Side-chain changes in a minibinder for the rice Argonaute 12 PAZ domain

The target is the PAZ domain of protein argonaute 12 from Oryza sativa subsp. japonica.

Target sequence: PVMDFAVQYLNIRDVSRRLSDQDRIKLKKALKGVQIVATHWKEKSIRYKITGIPSAPMNELMFDLDGNRISVVQYFKKQYNYSLKHVNWPCLQAGSDSRPKYLPMEVCSILE

Starting binder sequence: SLSREEKRRQMRYFMEEARQDFRNLMRRLAKSGESDSEKRRKIRKLIRDFMDEYRDFRESIQSQ

Predicted structure:
């Protein structure tokens, strides 16, 4: 799991706290280009290649859905009835800035 | 390595997400007060980025 890697790699002792920008940048460098699988749901296993880690934590990261601004946390609750646990952590990003896919680390696993 | 069936499934998911992205953009532009030329620019950018991402994705899948 990506969260287990991040905790071990950054030597994090309290996962409820927001990641420092220094740690986020370190993690971004370690994960850029890595392939992951998102397993959030409904029998899909979708493979992505990480392109970045946005600076905003999940509860503050907004995107446009059908003309409405919505956070990643709100989206997962509405779309999947899933309450994300680590809302102060950043998302993984796949895709370009014009087609970003924001993926909570807690629902992703690293492909070997 | 990925089976032929799994490769097709991953391509289907990729295309489904692309169609969603195009639909979302078209809905945003319908509500936007931007000029026609700015709207066309955004559509062309999405298509260009999609084609680049498709090429990279297909290459990645073929190497598996």
């Amino acid at each position: 799991p990506v969260m287990d890697f991040a905790v071990q790699y950054l030597n994090i002792r309290d996962v409820s706290r927001r990641l420092s920008d220094q740690d986020r940048i370190k993690l971004k460098k370690a994960l850029k280009g890595v392939q992951i699988v998102a397993t959030h749901w409904k029998e899909k296993s979708i493979r992505y290649k990480i392109t970045g880690i946005p600076s905003a934590p999940m509860n503050e990261l907004m995107f446009d859905l059908d003309g409405n601004r919505i956070s990643v946390v709100q989206y997962f609750k509405k779309q999947y009835n899933y309450s994300l646990k680590h809302v102060n952590w950043p998302c993984l990003q796949a895709g370009s800035d014009s087609r970003p896919k924001y993926l909570p680390m807690e629902v992703c696993s690293i492909l070997e | 390595s990925l089976s032929r069936e799994e490769k097709r499934r991953q391509m289907r998911y990729f295309m489904e997400e692309a169609r969603q992205d195009f639909r979302n953009l078209m809905r945003r532009l319908a509500k936007s007060g931007e000029s026609d030329s700015e709207k066309r620019r955004k559509i062309r950018k999405l298509i260009r980025d999609f084609m680049d991402e498709y090429r990279d994705f297909r290459e990645s899948i073929q190497s598996q």

All structures and outcomes here are computed predictions, and none has been checked by experiment.

What does Leu46Phe, in the binder's second helix, do to the starting design?

Prediction: It scores about level with the start, which remains the reference, the best design so far and the basis for the next. Neither has a reliable placement on the target, so a larger, aromatic side chain here is not enough to define an interface.

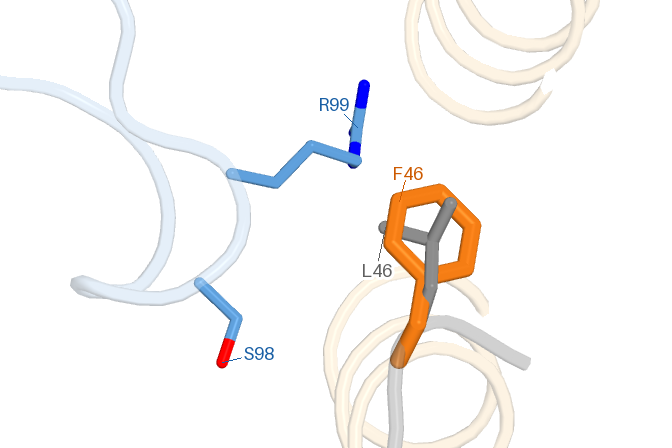
Leu46Phe near target Ser98 and Arg99, with the old side chain gray, the new one orange and target residues blue. The close-ups each come from a single predicted structure, whose polar contacts are dashed; the discussion ignores those that don't recur across predictions.

How do Glu16Gln in helix 1 and Phe50Asp in helix 2 fare together?

Prediction: The design scores below the reference and is dropped. It removes one negative charge and puts another in place of an aromatic ring, but its position is too uncertain for contacts to explain the loss.

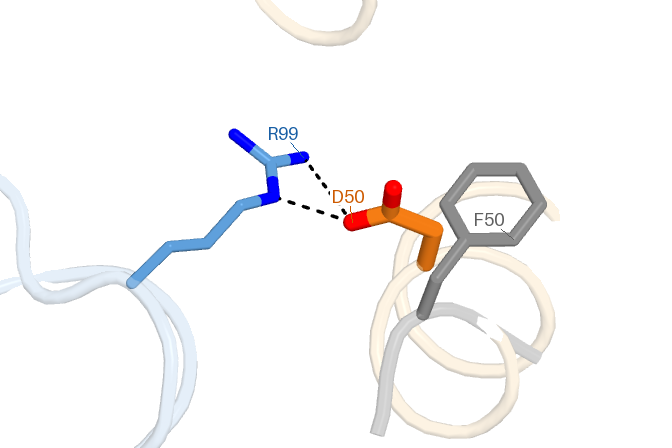
Phe50Asp beside target Arg99.

What follows from Glu17Val in helix 1 with Glu53Trp in helix 2?

Prediction: This pair is expected to reduce affinity, so both glutamates stay. Two acidic side chains become hydrophobic, with no dependable model of the complex to show which matters.

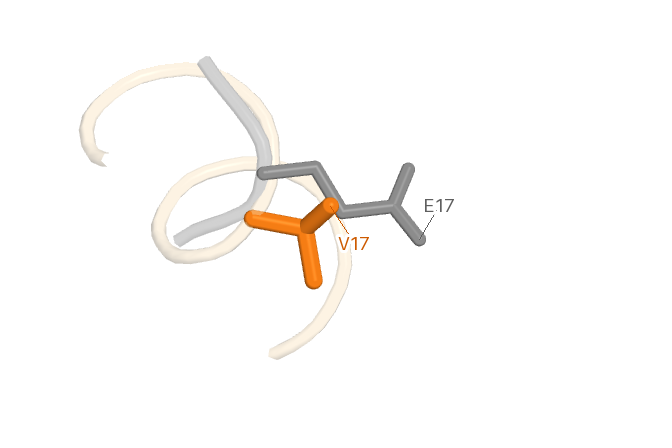
Glu17Val, with the old binder overlaid on the new placement and no target residue close enough to draw.

What about Glu17Asp and Gln20Glu, both in helix 1?

Prediction: The design is predicted to bind worse and is set aside. One acid is shortened and another added a turn away, while the binding arrangement remains unresolved.

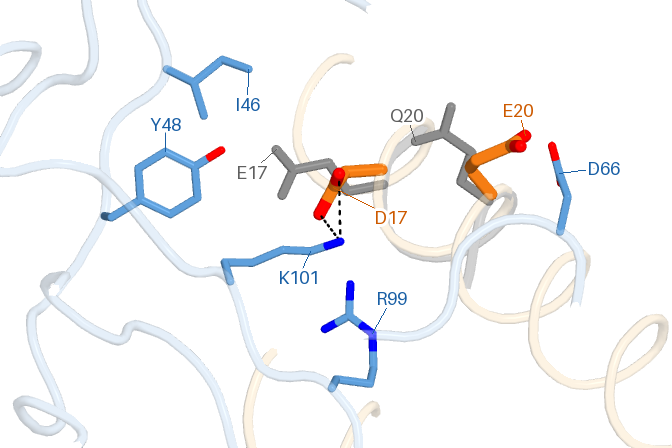
Glu17Asp and Gln20Glu with target Ile46, Tyr48, Asp66, Arg99 and Lys101.

Do Arg4Glu and Asn24Ser in helix 1 make a difference?

Prediction: Expected affinity is essentially unchanged, and the reference stands. Reversing a charge and shortening a polar side chain still leaves the binder without a settled position.

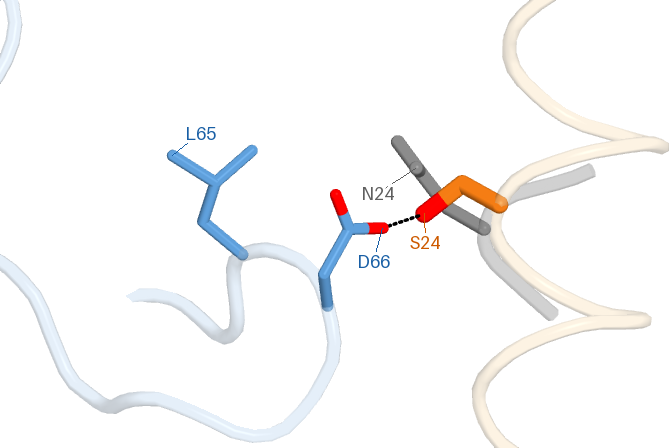
Asn24Ser near target Leu65 and Asp66.

How does Gln10His in helix 1 compare?

Prediction: It scores below the reference, so Gln10 stays. An imidazole ring replaces a flexible amide, but there are no trustworthy contacts to interpret.

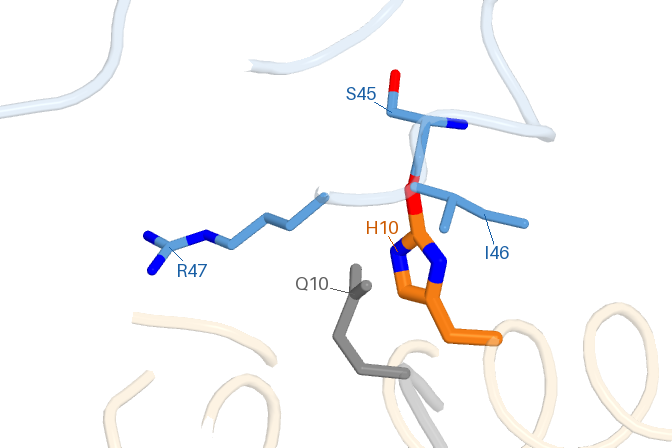
Gln10His beside target Ser45, Ile46 and Arg47.

What happens with Gln10Trp and Tyr13Thr in the same helix?

Prediction: Weaker binding is predicted, and neither change is kept. Aromatic bulk moves by one helical turn, though the uncertain placement leaves the cause of the loss open.

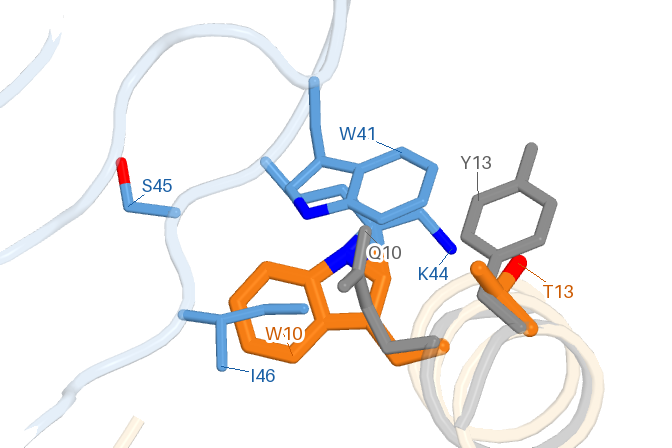
Gln10Trp and Tyr13Thr near target Trp41, Lys44, Ser45 and Ile46, with the old binder overlaid on the new placement.

What comes of combining Arg28Thr in helix 1 with Leu46Phe in helix 2?

Prediction: The design is predicted to bind far better and becomes the reference. The binder now has a well-defined position. Its Thr28 rests against target Asp64 and Gly67 and hydrogen-bonds to the Gly67 backbone, while its Phe46 lies against target Arg99.

Since Leu46Phe alone makes little difference, the gain depends on Arg28Thr, by itself or together with the ring. A short hydroxyl-bearing side chain probably fits close to this target loop where a long arginine cannot.

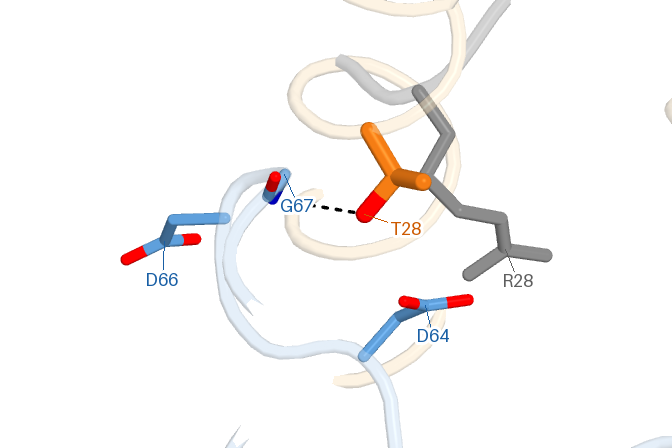
Arg28Thr with target Asp64, Asp66 and Gly67.

What is the effect of Tyr13Asp in helix 1?

Prediction: It is expected to enhance affinity greatly and is carried forward. The binder's Tyr13 lies against target Lys44 and Ile46, whereas Asp13 only grazes them. Binder Arg9 now meets target Lys44 and hydrogen-bonds to the backbones of Lys44 and Ser45.

Binder Leu2 loses its packing with target Arg47, and binder Glu16 its salt bridge to target Lys44. Removing the bulky ring may let Arg9 reach the loop, outweighing those losses, and an acid may also suit the positive charges nearby.

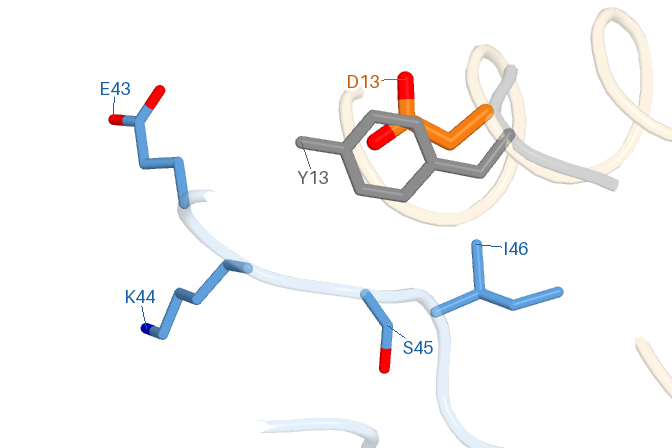
Tyr13Asp beside target Glu43, Lys44, Ser45 and Ile46.

How does the binder respond to Asn24Gly and Thr28Arg in helix 1?

Prediction: It scores far below the reference, and both changes are discarded. In the reference, binder Asn24 hydrogen-bonds to the backbones of target Asp64 and Asp66 and touches Leu65, while binder Thr28 holds target Gly67. With both replaced, the placement becomes unreliable. Lost backbone bonds are a plausible cause, and glycine may also loosen the helix, but the two changes cannot be separated.

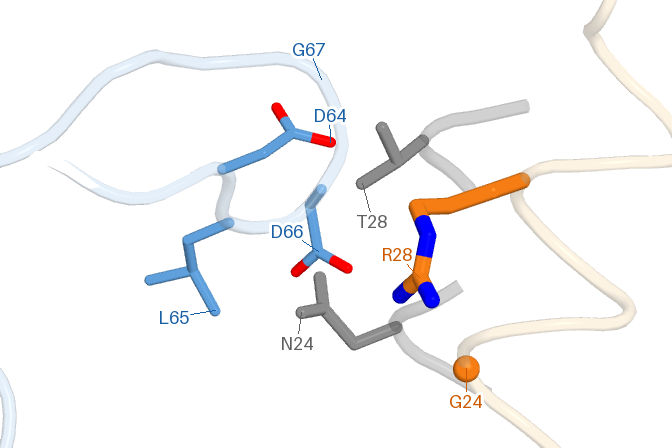
Asn24Gly and Thr28Arg with target Asp64, Leu65, Asp66 and Gly67.

Where do Arg9Glu and Asp13Tyr, also in helix 1, leave the design?

Prediction: It is predicted to bind much more weakly, so the reference holds. Binder Tyr13 again meets target Lys44 and Ile46, but Glu9 makes no lasting contact and cannot donate hydrogen bonds as arginine does. Binder Gln10 and Phe14 leave target Ile46, and binder Asp21 loses its salt bridge to target Lys101. New contacts at the binder's ends apparently do not compensate. Restoring tyrosine undoes an earlier gain, so the cost of Arg9Glu itself is unclear.

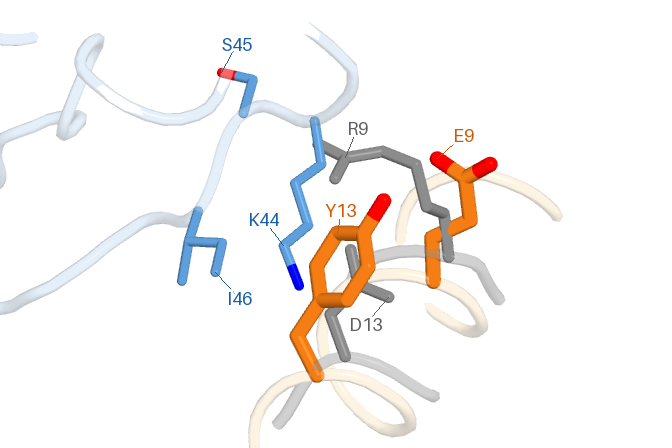
Arg9Glu and Asp13Tyr near target Lys44, Ser45 and Ile46.

What results from Asp21Gln in helix 1 and Asp52Lys in helix 2?

Prediction: Tighter binding is predicted, and this design becomes the reference. Binder Asp21 forms salt bridges with target Arg99 and Lys101. Gln21 trades them for hydrogen bonds to Arg99 and the target's Pro100 backbone. Binder Phe50 also settles against Arg99, although binder Arg9 loses its bond to target Ser45.

The longer, neutral amide may fit this loop better. Position 52 has no persistent target contact in either form, but its charge reversal could still contribute.

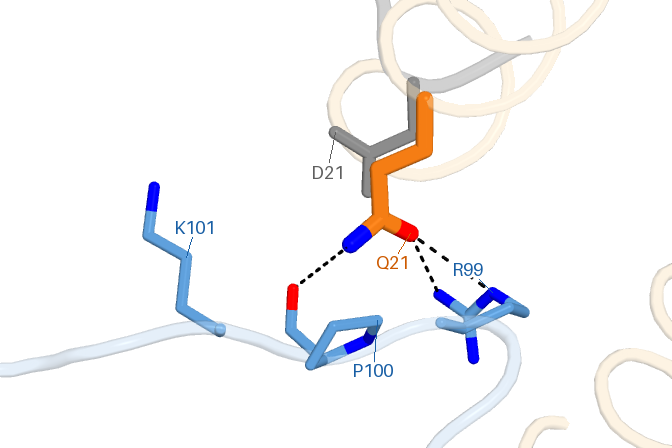
Asp21Gln with target Arg99, Pro100 and Lys101.

How does Asp49His in helix 2 turn out?

Prediction: The change is expected to reduce affinity sharply and is rejected. Binder Asp49 hydrogen-bonds to target Ser96 and Ser98, and with histidine the complex is no longer well defined. A compact carboxylate probably suits this serine-bearing loop better than a bulkier, mostly neutral ring.

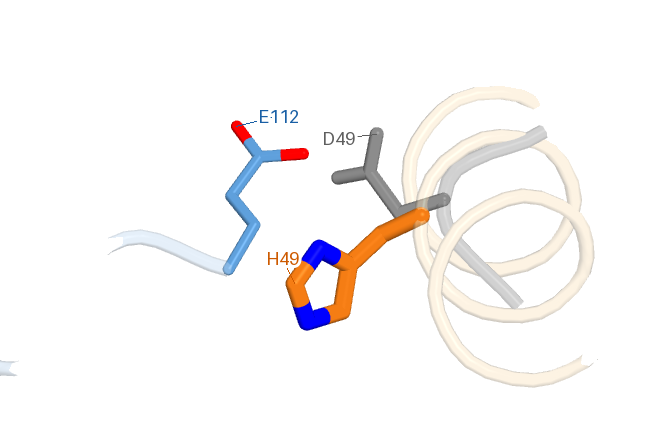
Asp49His with target Glu112, the old binder overlaid on the new placement.

What do Leu2Met in the N-terminal loop and Glu59Gln in helix 2 do?

Prediction: The design scores about the same as the reference and is not adopted. Either side chain at position 2 just brushes target Arg47, and position 59 makes no stable contact. Binder Gln21 loses its bond to target Pro100 and binder Lys31 its packing with target Gly67, at no evident net cost.

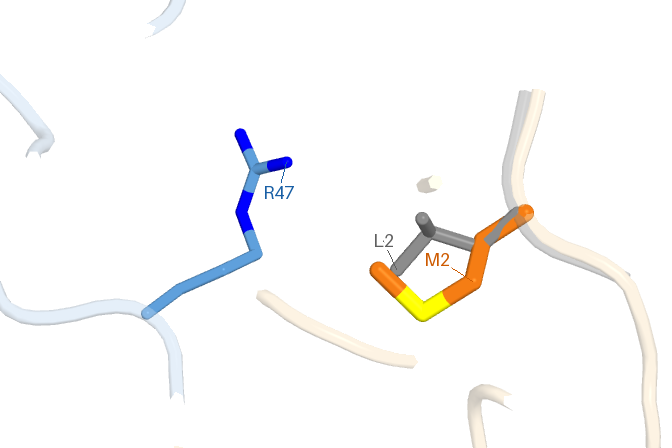
Leu2Met near target Arg47.

How do Lys31Gln in helix 1 and Ser60Gln in helix 2 compare with the reference?

Prediction: Modelled affinity hardly moves, and neither change is retained. Binder Gln31 keeps the hydrogen bond to the target's Asp66 backbone but gives up lysine's packing. Binder Gln60 keeps the bond to target Gln35, adds packing there and bonds to the target's Arg47 backbone. Elsewhere, new hydrogen bonds appear while binder Asp13 and Phe14 lose packing with target Ile46, so gains and losses may cancel.

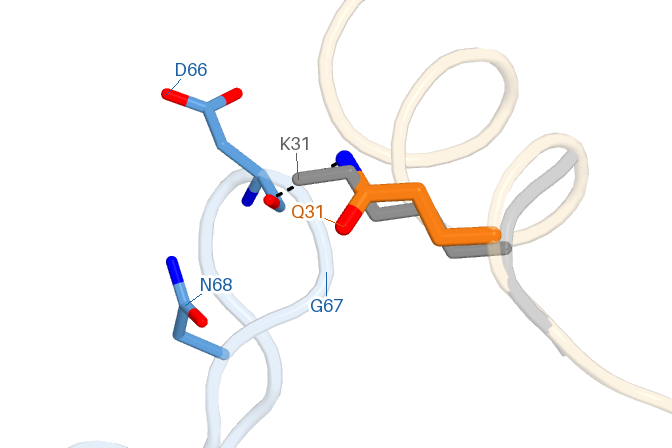
Lys31Gln beside target Asp66, Gly67 and Asn68.

What happens when Leu2Met in the N-terminal loop accompanies Phe46Trp in helix 2?

Prediction: The design is predicted to bind better, and both changes are kept. Binder Met2, like leucine, only skims target Arg47. Binder Trp46 lies against target Arg99 as phenylalanine does, while binder Gln21 loses its packing there and its bond to target Pro100. Because Leu2Met brings no gain alongside Glu59Gln, tryptophan is the likelier cause, perhaps by offering arginine a broader ring, but it is not tested alone.

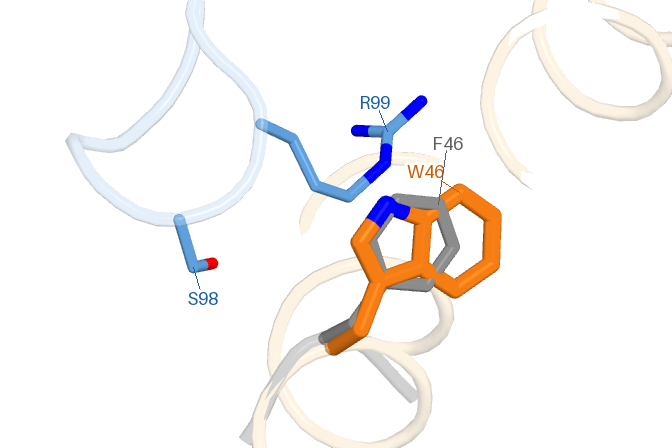
Phe46Trp with target Ser98 and Arg99.

This design is the best overall and scores far above the start. It carries Leu2Met, Tyr13Asp, Asp21Gln, Arg28Thr, Leu46Trp and Asp52Lys.

Final binder sequence: SMSREEKRRQMRDFMEEARQQFRNLMRTLAKSGESDSEKRRKIRKWIRDFMKEYRDFRESIQSQ

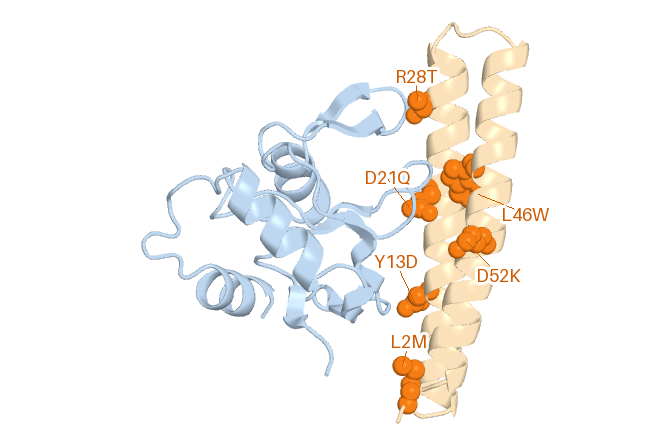
The whole final complex, with the target pale blue, the binder pale orange and side chains that differ from the start as orange spheres.

The predictions favor a binder that engages three target loops. Around target Asp64 to Gly67, they favor compact polar side chains that bond to the backbone, as binder Asn24 and Thr28 do. At target Lys44 to Arg47, they favor a small acid at binder position 13, with Arg9 donating a hydrogen bond and Phe14 covering target Ile46. At target Ser96 to Pro100, they favor the binder's Asp49 as a hydrogen-bond acceptor, with its Gln21 amide and Trp46 and Phe50 rings around target Arg99. Binder Glu17 and Glu53 add modelled salt bridges to target Lys101 and Arg99, respectively.

The predictions disfavor tyrosine at binder position 13, arginine at 28 and histidine at 49. Glutamate at 9 and glycine at 24 also look unfavorable, though each is seen only alongside another change.